# Point mutations in a nanobody against a YhcG nuclease domain protein

Target, YhcG PDDEXK nuclease domain-containing protein (possibly one domain of it): MQSKKSIGQQAVAQLTQIPWGHNITIISKCRNPDEAFFYIQKTIQNNWSRSVLTHHIESNLFKREGKAITNFKATLPKPQSDLANETLKDPYNFDFLTLTEKHNEKELENALVNHVTKFLLELGAGFSYIGQQYKLEVSGDEFFIDLLFYHVQLHCYVVVELKSVKFKPEFAGKLNFYVSAVDGTLKSEQDNATIGILICKSKNDTVVEYSLKDVHKPIGVSEYIITKNLPDEFKSCLPSIEEIETELNGGEEWQQ

Starting nanobody: QVQLVESGGGLVQPGRSLRLSCAASGYDISHRVMAWYRQAPGKQRELVASIGIVGRTDYADSVKGRFTISRDNGKNTVYLQMNSLKPEDTAVYYCNVKGTSYWGQGTQVTVSS

Backbone model:
Amino acid sequence: MQSKKSIGQQAVAQLTQIPWGHNITIISKCRNPDEAFFYIQKTIQNNWSRSVLTHHIESNLFKREGKAITNFKATLPKPQSDLANETLKDPYNFDFLTLTEKHNEKELENALVNHVTKFLLELGAGFSYIGQQYKLEVSGDEFFIDLLFYHVQLHCYVVVELKSVKFKPEFAGKLNFYVSAVDGTLKSEQDNATIGILICKSKNDTVVEYSLKDVHKPIGVSEYIITKNLPDEFKSCLPSIEEIETELNGGEEWQQ
Amino acid sequence: QVQLVESGGGLVQPGRSLRLSCAASGYDISHRVMAWYRQAPGKQRELVASIGIVGRTDYADSVKGRFTISRDNGKNTVYLQMNSLKPEDTAVYYCNVKGTSYWGQGTQVTVSS
């Protein structure tokens, strides 16, 4: 968490470090000095274009960054725990997708992969996409991770599980197993502990907190939002769920 | 159909070198952790070296400084350069897509005078 220093001193020193068009965008769109300072710092750190900066301001990154419910303080050493918390958002903004309000988990997962560049932008700097439905075998049993990433600044694998429904405590247990499996199979000695991110359609924060208390692997839980849903009448132009499931039903029985 | 085919094994004298290759077909290894294992007679299969998706490598202590794992994703192939070979390196060497049951059939390496 950044200290609340004198904004005037920090803002003046940093205004000269970003293009004037960016400064105009920040001044015109931000509601207070803390928000303006946040976006100036992010622009410098990430070398954002003006269009990327505008996207983050309009999607209210300032209020979303570092807001996931996690057990990282209990499961990761410092400073890794603080860095991991800062990496996660709550909610994640998936407005770049073209989904109906009633989309299912497979539709969400496929849409994110079909727009992987925009998904990576929303996940934030440092995420490198590895794969979808990433196969792991543990003692003869096959498991498929929804989405697998490597985070180059955290120096760890990141397991992302998607739920197109409200958070349930059992989701944390499944994700804890996948994090353990990645640590046991893919992780090198040079990597930091694997982190799990569970992204649900909605959640009760207290239920999440209780669910994470006894979870031993590093897990964070966030919601996603889509405020620009595809109208339901266009759904008939998409491949049927059965067609997608038929083509994907090559190996993972736990999804069925 | 996924196939991993190892090659480059053989009989060599102590102190010499071999380069093993593992060519994958039917499976893109670019986004997988790849590993070499070995199994000597009467012993359990052990990890020799692994190469991660971002290029991080790990080595068993017994081979550090002598063996080098590398990959060429354009050829869908992983390599094990084995230098300064010792009799205790004698084993069947297997290529594996780590975290899966995809294994090669193995290539024999024998180090003896």

The target site combines strand residues (including Ile130, Tyr134, Glu137, Tyr150, His155 and Tyr157), a helical stretch from Asp183 to Leu186, and a polar loop from Lys187 to Asn192. All structures and outcomes here are computed, and none is measured. Numbering is sequential along each chain and follows no antibody scheme. Each variant is compared with its parent, the best design so far.

## Arg32→Lys

In CDR1, Arg32 lies against target Tyr134 and hydrogen-bonds to it and to the Lys135 backbone. Predicted affinity following Arg32→Lys decreases relative to the parent. The variant cannot be placed reliably and is dropped. Lysine keeps the charge, so arginine's broad, flat hydrogen-bonding group may be what matters.

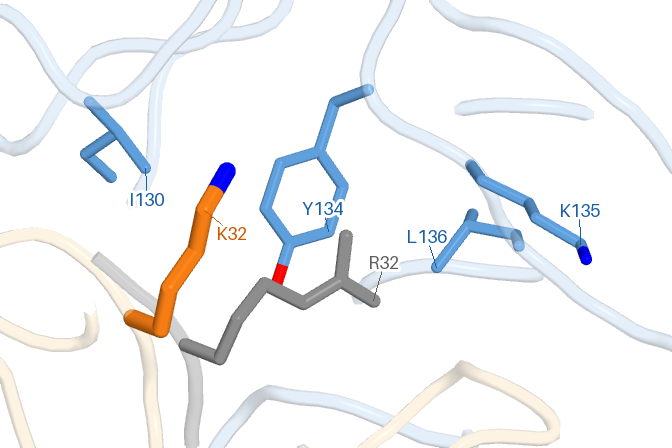
Arg32→Lys beside target Tyr134 and Lys135, with the old side chain gray, the new one orange and target residues blue. Here and below, any dashes link polar atoms that lie close in one sampled model; the text goes by what most predictions agree on, which may be fewer bonds.

## Lys98→Glu

Lys98, in CDR3, rests against target Thr185. The Lys98→Glu variant is predicted to bind worse. Its binding mode is uncertain, but a negative charge plausibly suits this area poorly, given target Asp183 and Glu189. Lysine stays.

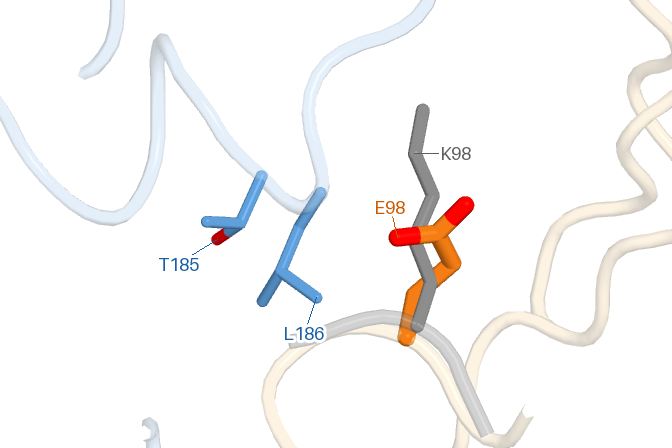
Lys98→Glu laid onto the parent's pose, near target Thr185 and Leu186.

## Arg56→Phe

Arg56, in CDR2, hydrogen-bonds to target Tyr150, His155 and Gln190 and forms a salt bridge with Asp191. For Arg56→Phe, the modelled interface is weaker. No dependable structure emerges, and the mutation is set aside. The likely cost is that a phenyl ring can make none of those polar bonds.

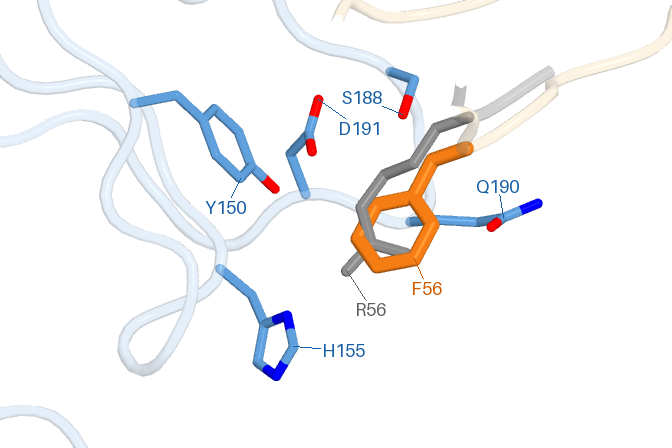
Arg56→Phe among target Tyr150, His155, Gln190 and Asp191.

## Asp58→Asn

Asp58, in CDR2, touches target Ser188 and hydrogen-bonds to the backbone of Glu189, close to that residue's negative charge. Under Asp58→Asn, predicted binding is worse. Removing an apparent repulsion is not enough here, and with the placement unresolved, the loss is unexplained. The parent stands.

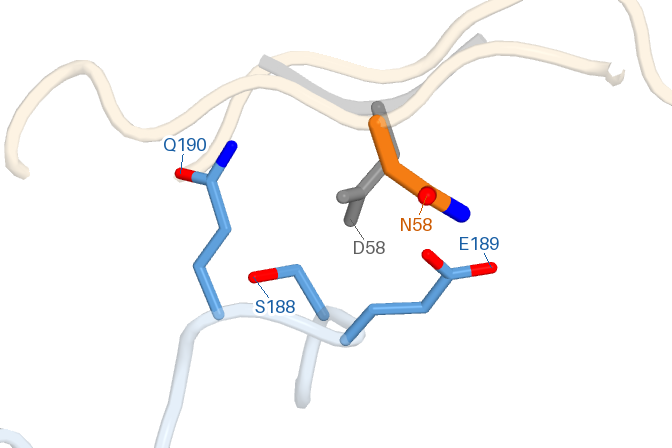
Asp58→Asn beside target Ser188, Glu189 and Gln190.

## Arg32→Gln

A neutral amide replaces the CDR1 arginine that bonds to target Tyr134 and the Lys135 backbone. Computed affinity decreases, and the variant, which lacks a trustworthy pose, is dropped. Neither lysine's charge nor glutamine's polarity substitutes, suggesting that arginine's reach and shape count.

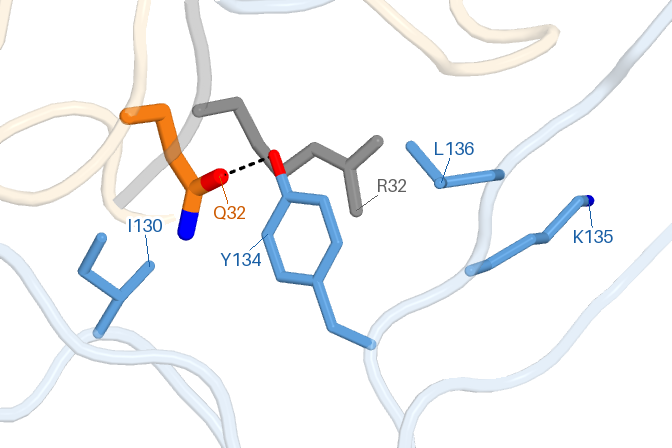
Arg32→Gln near target Tyr134 and Lys135.

## Arg56→Lys

This mutation shortens the side chain linking CDR2 to target Tyr150, His155, Gln190 and Asp191 while keeping its charge. The variant is expected to bind worse. Its contacts are unclear, though a single amine may lack the geometry this polar patch needs. Arginine remains.

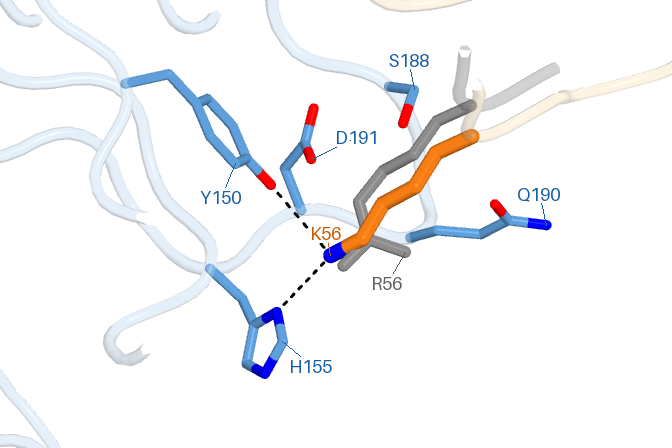
Arg56→Lys among target Tyr150, His155, Gln190 and Asp191.

## Val33→Ala

Val33, in CDR1, sits against target Leu186. For Val33→Ala, the interface is predicted to bind better, and this variant becomes the parent.

Ala33 still touches Leu186 and adds a backbone-to-backbone hydrogen bond with target Thr185, perhaps because a smaller side chain lets the chains approach. The pose also shifts. Binder Tyr27 gains a hydrogen bond to target Glu137, and binder His31 now meets target Tyr134 with its side chain instead of its backbone. Binder Arg32 gives up its packing against Tyr134 and its bond to Lys135.

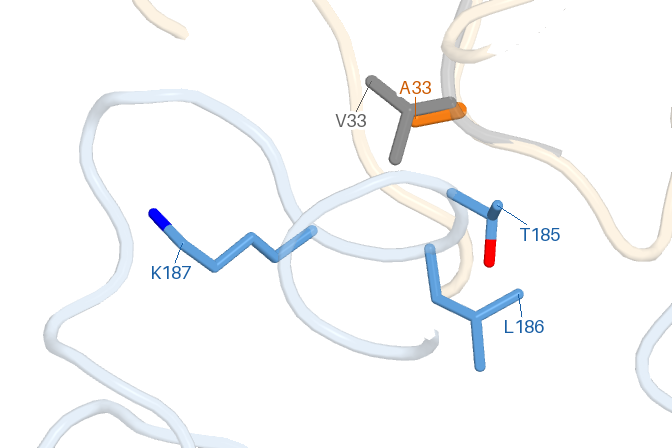
Val33→Ala near target Thr185 and Leu186, with the old binder laid onto the new pose.

## Gly52→Pro

Gly52, in CDR2, only grazes target Tyr157, Leu186, Lys187 and Ser188. Under Gly52→Pro, modelled binding is far worse. There is no reliable complex to inspect, but proline's rigid ring could distort the loop or crowd the target. Glycine is kept.

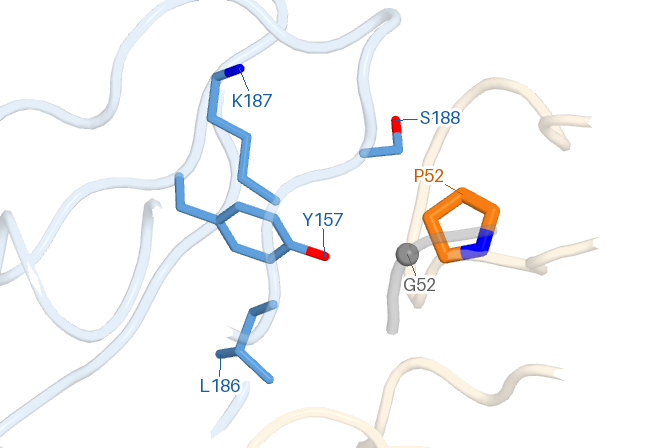
Gly52→Pro beside target Tyr157, Leu186, Lys187 and Ser188.

## Lys98→Phe

In the shifted pose, binder Lys98 hydrogen-bonds to the backbones of target Asp183 and Lys187, touches Gly184 and forms a salt bridge with Glu189. Predicted affinity following Lys98→Phe falls sharply. The variant has no well-defined placement and is discarded. Together with the glutamate result, this suggests a need for a positively charged hydrogen-bond donor.

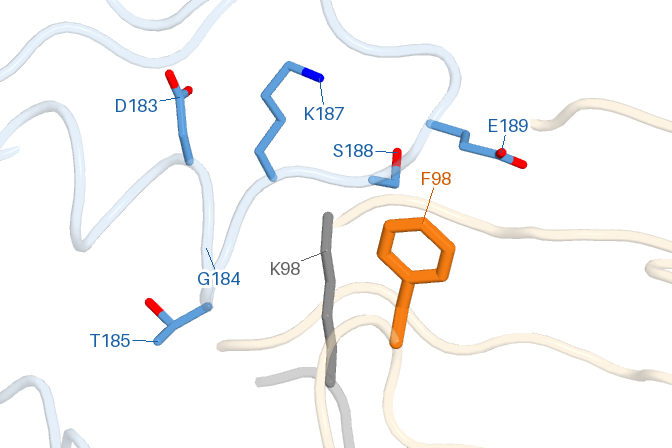
Lys98→Phe near target Asp183, Gly184, Lys187 and Glu189.

## Arg56→His

Binder Arg56 now hydrogen-bonds to target Tyr150 and His155, lies along Gln190 and pairs with Asp191. The Arg56→His variant is predicted to bind about as well, and the parent is retained.

His56 hydrogen-bonds to Tyr150 and Asp191 and keeps a backbone bond to target Ser188. Binder Ile53 and Val54 lose their backbone bonds to target Tyr157, and Val54 loses contact with Tyr150. A flat, nitrogen-bearing group may stand in for arginine, although phenylalanine and lysine were tried on a different parent.

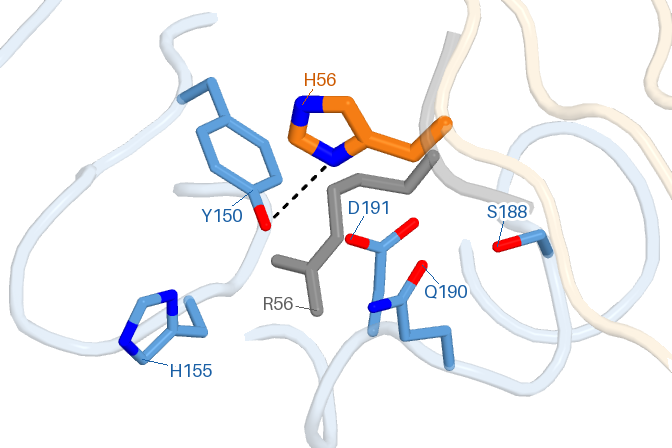
Arg56→His among target Tyr150, His155, Ser188 and Asp191.

## Ala33→Arg

Binder Ala33 touches target Leu186 and bonds through its backbone to Thr185. For Ala33→Arg, the computed interface is far weaker, so alanine stays. The geometry is uncertain, but alanine outperforming both valine and arginine points to limited room.

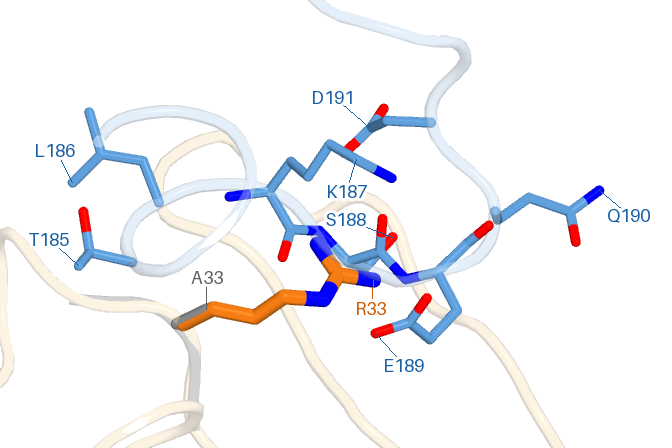
Ala33→Arg laid onto the parent's pose, along target Thr185 to Asp191.

## Thr57→Asn

Thr57, in CDR2, makes only glancing contact with target Ser188 and Gln190. Under Thr57→Asn, predicted binding is far better, and the mutation joins Val33→Ala in the parent.

Asn57 touches the same residues just as lightly. Its neighbor Arg56 gains a backbone hydrogen bond to target Asp191 while losing its hydrogen bonds to Tyr150 and His155. These contacts do not explain so large a gain; asparagine may favor a useful loop conformation.

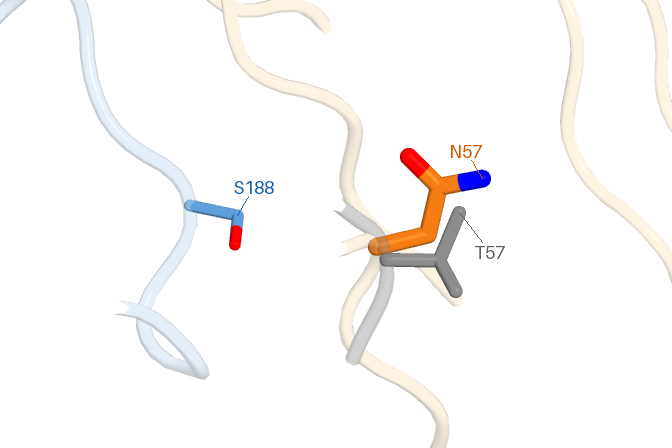
Thr57→Asn beside target Ser188.

## Arg32→Ile

In this parent, Arg32 forms a salt bridge with target Glu137, hydrogen-bonds to its backbone and leans on Thr185. Modelled affinity following Arg32→Ile drops steeply, and arginine is retained. No convincing pose is found, but a short, branched hydrocarbon cannot supply either polar bond, which probably contributes.

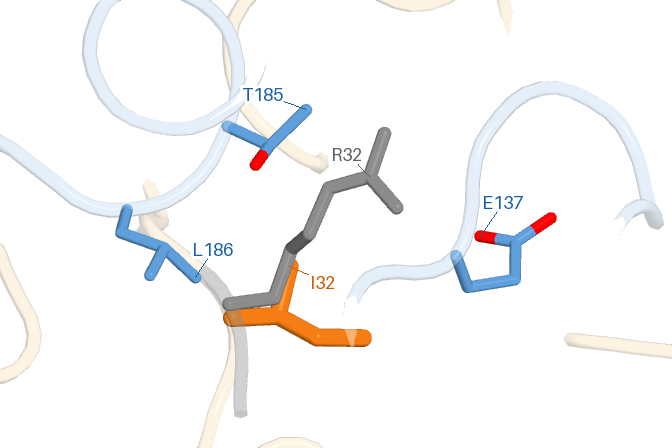
Arg32→Ile laid onto the parent's pose, near target Glu137 and Thr185.

## Asp58→Tyr

Binder Asp58 now lies against target Glu189 and Gln190. The Asp58→Tyr variant is predicted to bind better and is carried forward.

Tyr58 contacts the same pair. On the binder, framework Leu47 now also touches Glu189, and CDR2 Ser50 hydrogen-bonds to that glutamate's side chain and backbone. Asparagine also removed the charge yet fared worse, albeit before the pose shifted, so the ring's broader surface may matter more than neutrality alone.

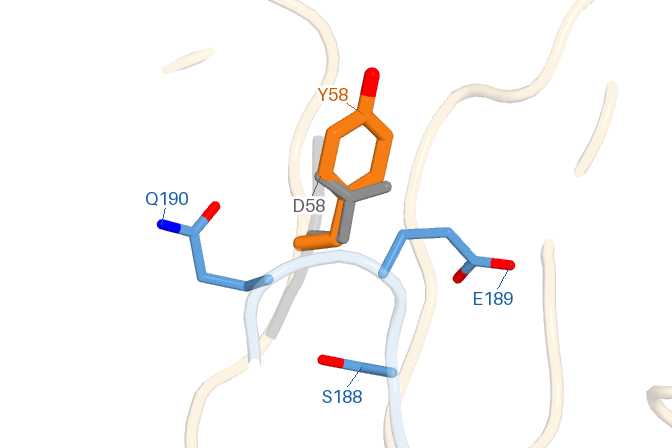
Asp58→Tyr beside target Ser188, Glu189 and Gln190.

## The resulting design and what the target wants

The best design combines Val33→Ala, Thr57→Asn and Asp58→Tyr. It is predicted to bind far better than the start, with a confidently modelled interface.

Final sequence: QVQLVESGGGLVQPGRSLRLSCAASGYDISHRAMAWYRQAPGKQRELVASIGIVGRNYYADSVKGRFTISRDNGKNTVYLQMNSLKPEDTAVYYCNVKGTSYWGQGTQVTVSS

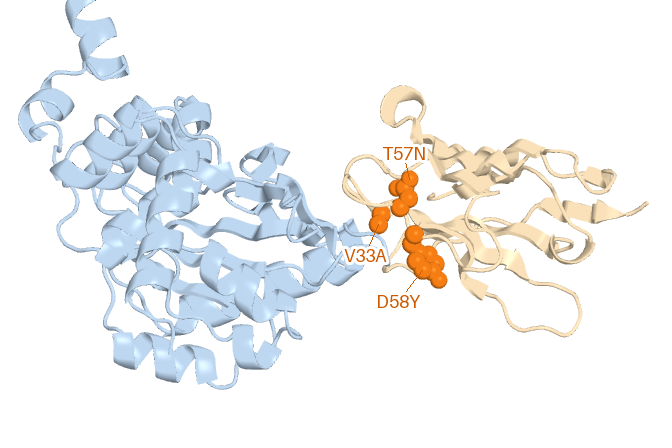
The final complex, with the target pale blue, the binder pale orange and side chains that differ from the start as orange spheres.

The predictions favor long, positive side chains opposite the target's acids: binder Arg32 at Glu137, Lys98 at Glu189 and Arg56 at Asp191, with histidine tolerated at 56. They also favor a small residue at 33 against target Leu186, glycine over proline at 52, asparagine at 57 and tyrosine at 58 against the polar loop.

Binder Ile53 and Val54 cover the hydrophobic patch around target Ile130 and Tyr157, while binder Tyr27 and His31 bond to target Glu137 and Tyr134, respectively. These four positions are not varied, so their preferences remain unknown.

The predictions disfavor bulk at 33, proline at 52, and hydrophobic replacements for the three positive residues. Even swapping arginine for lysine at 32 or 56 lowers the starting design's predicted affinity, so shape appears to matter alongside charge.